Editing a minibinder against a GntR family regulator

Our starting design is a helical minibinder of 65 residues. It lays its first and third helices against a largely helical surface of the target, a GntR family DNA-binding transcriptional regulator from Lentzea.

The target sequence, possibly a single domain: MSLPAVRPVARRGVAGEAADRIRDAILSGELAAGTALKEVELASRLGVSRGSVREGLVLLEGEGLVVSEWHRGTWVRALDPEDVEEIYTLRTALDVLAMRTAAVKARNFDALDAVVGAMKLARTDAERVALDIEFHDAVYAATGHRRLVEAWQAIRSQVHLFLLARIVGDPSYQDNVVPEHAGLVAVLRSGDAAKAGRVAEEHLRGSYAKLVEQR

The starting design: SSFAFWLRILLRVFRRAGPAARRAFLRMLRDAFRDDDDDDGDDDDDRARRFAAVVNAFVRLLAEQ

Residues numbered up to 65 are the binder's, and those above 100 are the target's. The first helix covers a nonpolar strip formed by the target's Ala111, Ala114, Val115, Ala118 and Leu121, and extends arginines to Glu127 and Glu134. The third helix runs alongside, from Asp110 past Gly117 to Leu121.

Every structure and outcome here is a prediction, untested by experiment. Each trial edits the best design so far, which we call the parent.

1. We begin with phenylalanine 5 to leucine, arginine 12 to valine, asparagine 56 to aspartate and valine 59 to alanine. Phe5 covers Ala111 and Val115, Arg12 meets Leu131 and Glu134, Asn56 touches Asp110, and Val59 sits over Ala114 and Gly117. The variant ranks worse and cannot be placed reliably on the target. Smaller nonpolar groups, a lost salt bridge and an acid beside Asp110 could all contribute.

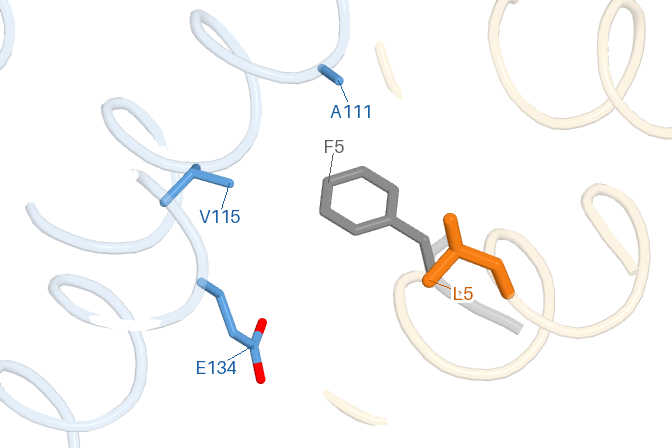
Phenylalanine 5 to leucine, overlaid on the parent's pose near Ala111, Val115 and Glu134, with the old side chain gray, the new one orange and target residues blue. Each close-up shows one of several predicted models, with close polar atoms joined by dashes; the text goes by what most predictions agree on, which may be fewer bonds.

2. Next come phenylalanine 5 to valine, isoleucine 9 to tyrosine, arginine 16 to valine and arginine 60 to glutamine. Phe5 lies on the nonpolar strip, which Ile9 only brushes; Arg16 pairs with Glu127, and Arg60 grazes Asp110. This design is predicted to bind worse. Its position is uncertain, but losing both the Phe5 ring and a charge pair is a plausible cost.

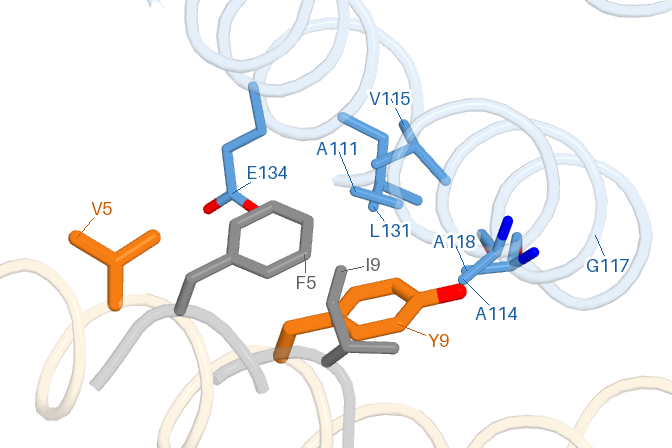
Phenylalanine 5 to valine and isoleucine 9 to tyrosine, overlaid on the parent's pose near Ala111, Val115 and Leu131.

3. A single edit, arginine 8 to histidine, changes a residue that forms a salt bridge with Glu134. The result ranks worse, with no dependable placement. Histidine is shorter and mostly neutral, so it probably cannot sustain that bridge.

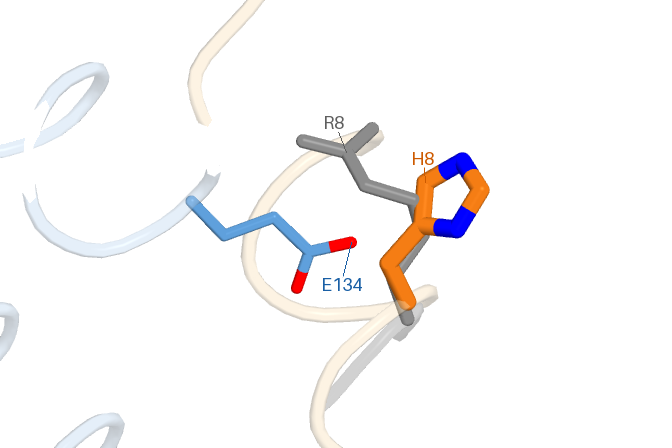
Arginine 8 to histidine, beside Glu134.

4. Now take tryptophan 6 to lysine, valine 13 to isoleucine and arginine 16 to glutamine. Trp6 spans Asp110, Ala111 and Ala114, Val13 touches Ala118 and Leu121, and Arg16 reaches Glu127. The combination is predicted to bind worse, and its contacts are unresolved. Lysine may be a poor substitute for tryptophan's broad face, and glutamine offers Glu127 no charge.

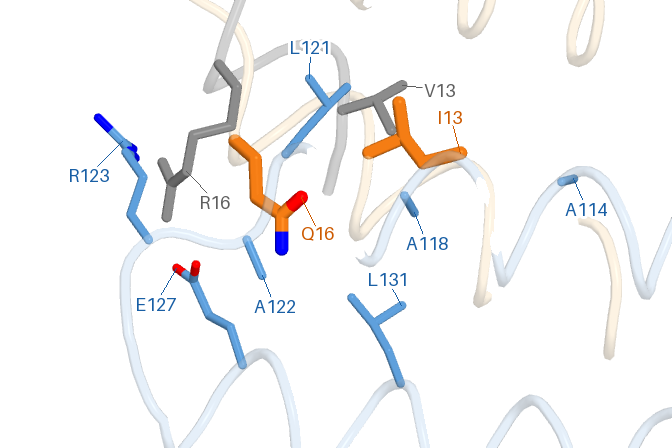
Arginine 16 to glutamine and valine 13 to isoleucine, near Ala118, Leu121 and Glu127.

5. Arginine 8 to lysine and arginine 12 to asparagine alter both partners of Glu134, while valine 13 to isoleucine adds bulk by Ala118 and Leu121. Together they rank worse. No clear arrangement emerges; although lysine keeps a positive charge, pairing with Glu134 may suffer.

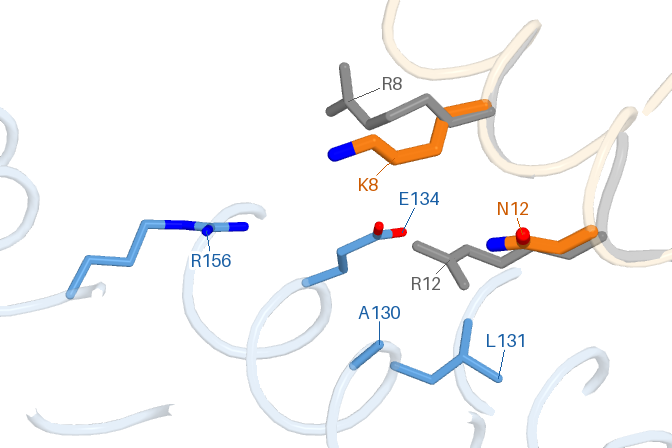
Arginine 12 to asparagine and arginine 8 to lysine, overlaid on the parent's pose near Leu131, Glu134 and Arg156.

6. Here we have arginine 8 to asparagine, isoleucine 9 to arginine, arginine 12 to histidine and asparagine 56 to tyrosine. The original arginines hold Glu134, Ile9 skims it, and Asn56 rests against Asp110. Compared with the parent, this ranks worse and has no trustworthy pose. A new charge at position 9 apparently cannot make up for the other edits.

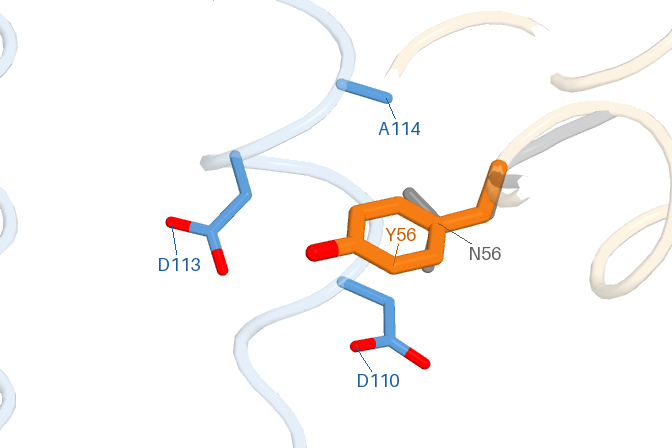
Asparagine 56 to tyrosine, overlaid on the parent's pose near Asp110, Asp113 and Ala114.

7. Consider arginine 8 to tyrosine, arginine 16 to asparagine and asparagine 56 to phenylalanine, at positions facing Glu134, Glu127 and Asp110 respectively. The variant is predicted to bind worse. We cannot tell where it sits, but neutral side chains cannot replace salt bridges, and bulky rings may suit these acidic neighbours poorly.

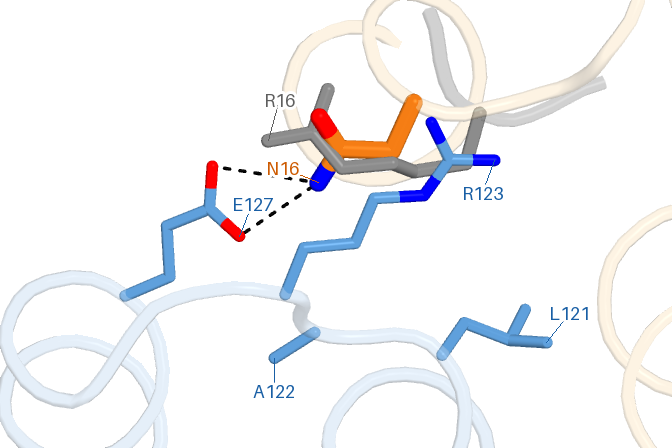
Arginine 16 to asparagine, near Leu121, Arg123 and Glu127.

8. This trial combines arginine 8 to tyrosine, isoleucine 9 to arginine, arginine 12 to glycine and valine 13 to threonine. The old residues face Glu134, Leu131, Ala118 and Leu121. It ranks worse, leaving the geometry in doubt. Both original bridges to Glu134 are removed, and glycine may also loosen the helix.

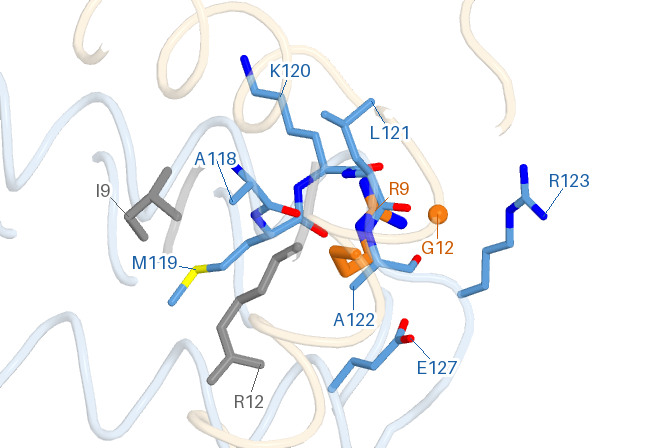
Isoleucine 9 to arginine and arginine 12 to glycine, overlaid on the parent's pose near Ala118, Leu121 and Glu127.

9. We turn to tryptophan 6 to leucine, valine 59 to tryptophan and alanine 63 to glutamine. Trp6 covers the Asp110 end of the strip, while Val59 and Ala63 lie against Gly117. The design is predicted to bind worse and finds no convincing placement. Glycine lets a neighbouring helix approach closely, so larger side chains opposite it could push the binder away.

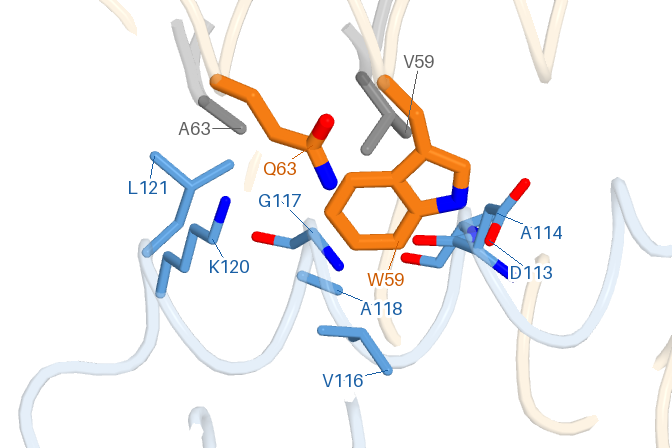
Valine 59 to tryptophan and alanine 63 to glutamine, overlaid on the parent's pose near Ala114, Gly117 and Lys120.

10. The edit is arginine 12 to phenylalanine, replacing a residue that leans on Leu131 and pairs with Glu134. This ranks far better and becomes the parent. Phe12 nestles among Ala118, Leu121, Ala122, Glu127 and Leu131, and Arg16 gains contact with Leu121. Filling this mostly nonpolar patch seems worth much more than the lost salt bridge, perhaps because Arg8 still serves Glu134.

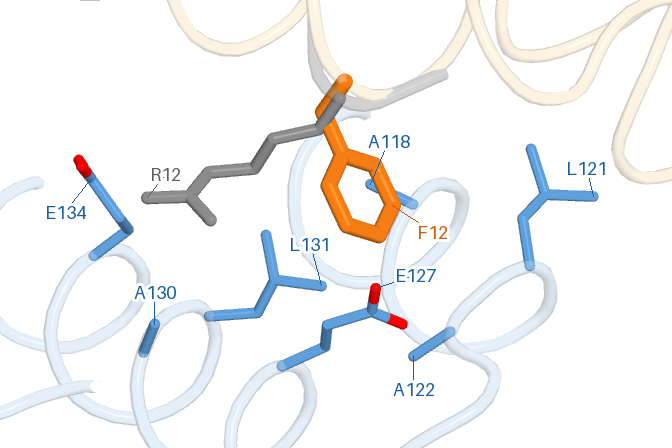
Arginine 12 to phenylalanine, among Ala118, Leu121, Ala122, Glu127 and Leu131.

11. Now we have serine 1 to methionine, asparagine 56 to serine and glutamate 64 to aspartate. In this parent, Ser1 grazes Ala111, Asn56 hydrogen bonds to Asp110, and Glu64 has no lasting contact. The variant is predicted to bind better, and all three edits carry forward. Met1 lies against Ala111 and Ala138, Ser56 only brushes Asp110, and Asp64 stays free. Methionine's added nonpolar contact is a possible explanation, though the trial does not isolate it.

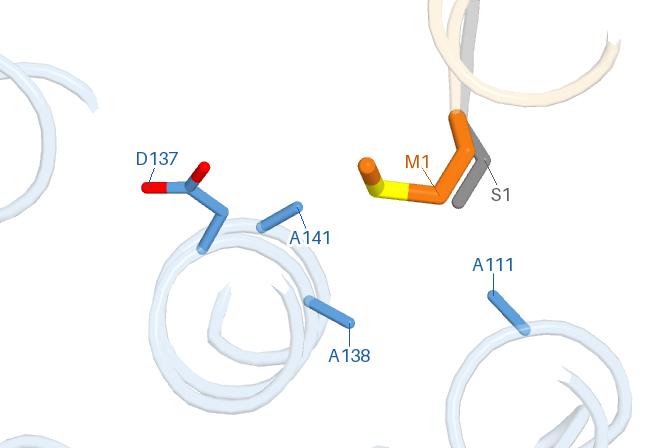
Serine 1 to methionine, near Ala111 and Ala138.

12. Methionine 1 to valine joins isoleucine 9 to arginine, alanine 24 to glutamate and serine 56 to threonine. Met1 touches Ala111 and Ala138; Ile9 skims Ala114, Val115 and Leu131; Ala24 has no regular partner; and Ser56 brushes Asp110. The result ranks far worse. Yet Val1 keeps both neighbours, Arg9 meets Val115 and bridges to Glu134, Thr56 rests on Asp110, and Glu24 stays free. Elsewhere, Arg60 pairs with Asp113 but nears the positive Arg189, Ala63 reaches Lys120, and Val13 loses Ala118. These contacts do not readily explain so large a drop; burying a charge at position 9 is one possibility.

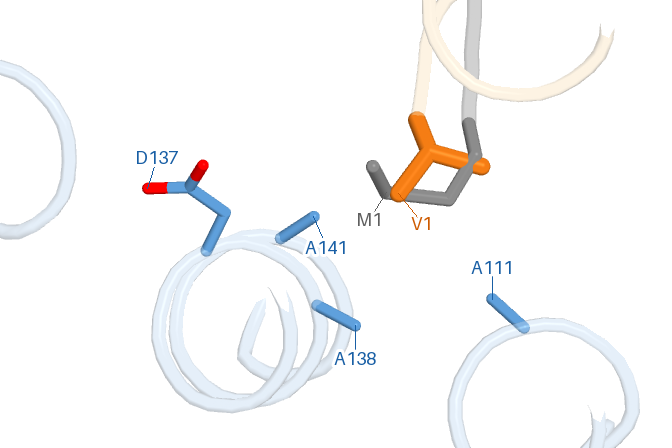
Methionine 1 to valine, near Ala111 and Ala138.

13. Phenylalanine 12 to threonine replaces the ring between Leu121 and Leu131 with a small polar group. It is predicted to bind worse. Thr12 makes no sustained contact, and Arg16 slips off Leu121, suggesting that this patch needs a large nonpolar side chain.

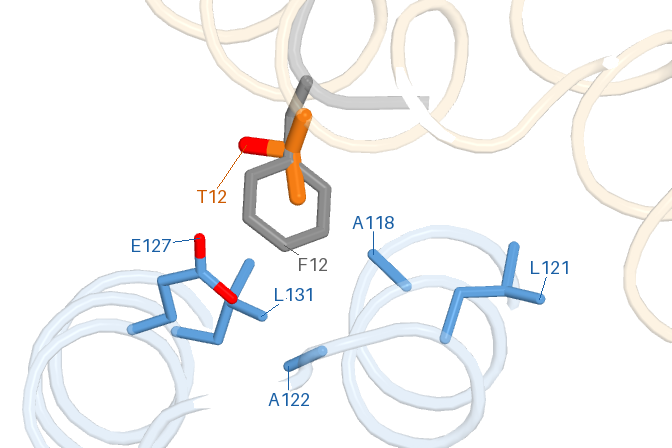
Phenylalanine 12 to threonine, near Ala118, Leu121 and Leu131.

14. Phenylalanine 3 to leucine edits a residue with no persistent target contact. The design ranks about the same, so the parent stays. Leu3 is equally unengaged, which probably explains the indifference.

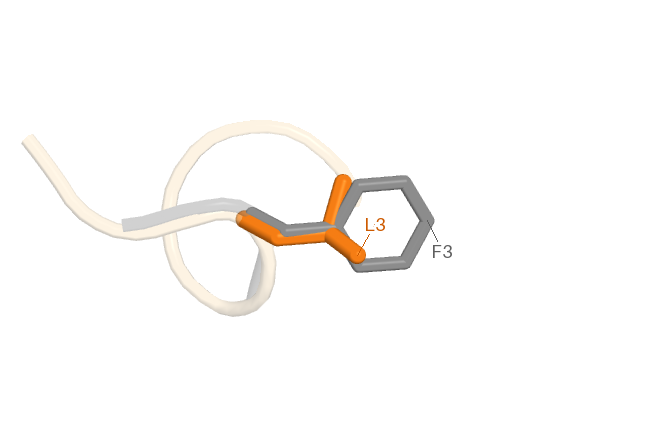
Phenylalanine 3 to leucine, with no target residue close enough to draw.

15. Valine 13 to alanine trims a side chain touching Ala118 and Leu121. Predicted binding is essentially unchanged, and Val13 is retained. Ala13 only just reaches Leu121, so valine's extra contact seems to add little in this parent.

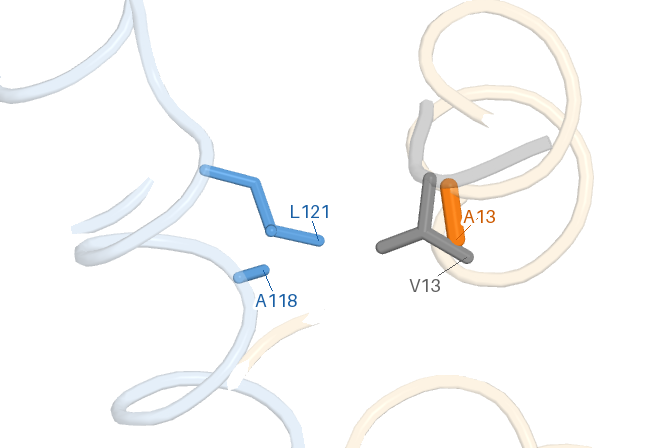
Valine 13 to alanine, beside Ala118 and Leu121.

16. Take leucine 11 to arginine, alanine 52 to glycine, serine 56 to threonine and leucine 62 to valine. Leu11 and Ala52 have no regular partners, Ser56 brushes Asp110, and Leu62 meets Leu121. The combination ranks better, and all four edits are kept. Thr56 hydrogen bonds to the backbone of Asp110 and fits against that residue and Ala114. Gly52 grazes Asp110, Val62 keeps Leu121, and Arg11 remains free. Elsewhere, Phe5 reaches Glu134, Arg16 hydrogen bonds to the Leu121 backbone and Arg60 pairs with Asp113, while Met1 loses Ala111 and Val13 loses Ala118. Threonine's hydroxyl and methyl plausibly suit its mixed surroundings, but it also appears in trial 12, and no single edit can take the credit.

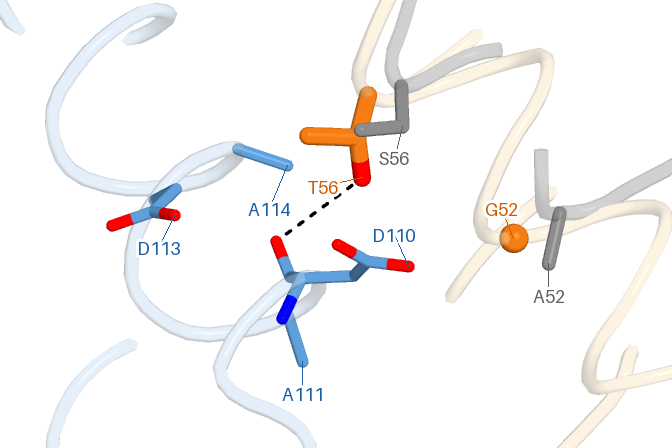
Serine 56 to threonine and alanine 52 to glycine, near Asp110, Asp113 and Ala114.

The design from trial 16 is the best overall. It carries the edits of trials 10, 11 and 16, with threonine superseding serine at position 56. It ranks far better than the start, and its interface is predicted with confidence.

Its sequence: MSFAFWLRILRFVFRRAGPAARRAFLRMLRDAFRDDDDDDGDDDDDRARRFGAVVTAFVRLVADQ

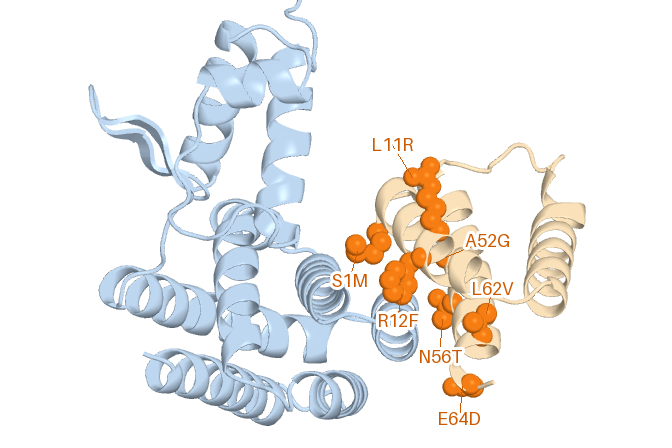
The final complex, with the target pale blue, the binder pale orange and side chains that differ from the start as orange spheres.

So what does this target want? The predictions favor nonpolar cover for its alanine-rich strip, with complementary charges around the edges. The clearest preference is for a large nonpolar side chain at binder position 12, where phenylalanine fits between the target's Leu121 and Leu131. Phe5 and Trp6 cover the other end of the strip, and Met1 extends to Ala138, although none of these is edited alone. Arg8 appears important for pairing with Glu134, and Arg16 makes a similar pair with Glu127.

On the third helix, the favored design uses compact side chains: Thr56 at Asp110, Val59 and Ala63 over Gly117, and Val62 on Leu121. Beside them, Arg60 pairs with Asp113 and Asp64 with Lys120. Positions 3 and 13 tolerate the smaller nonpolar residues tried.

The predictions disfavor histidine at position 8 and a small polar residue at 12. More tentatively, since the evidence comes from combined edits, they argue against removing the rings at 5 and 6, neutralizing Arg16, placing arginine at 9, or crowding the target's Gly117 with bulky side chains.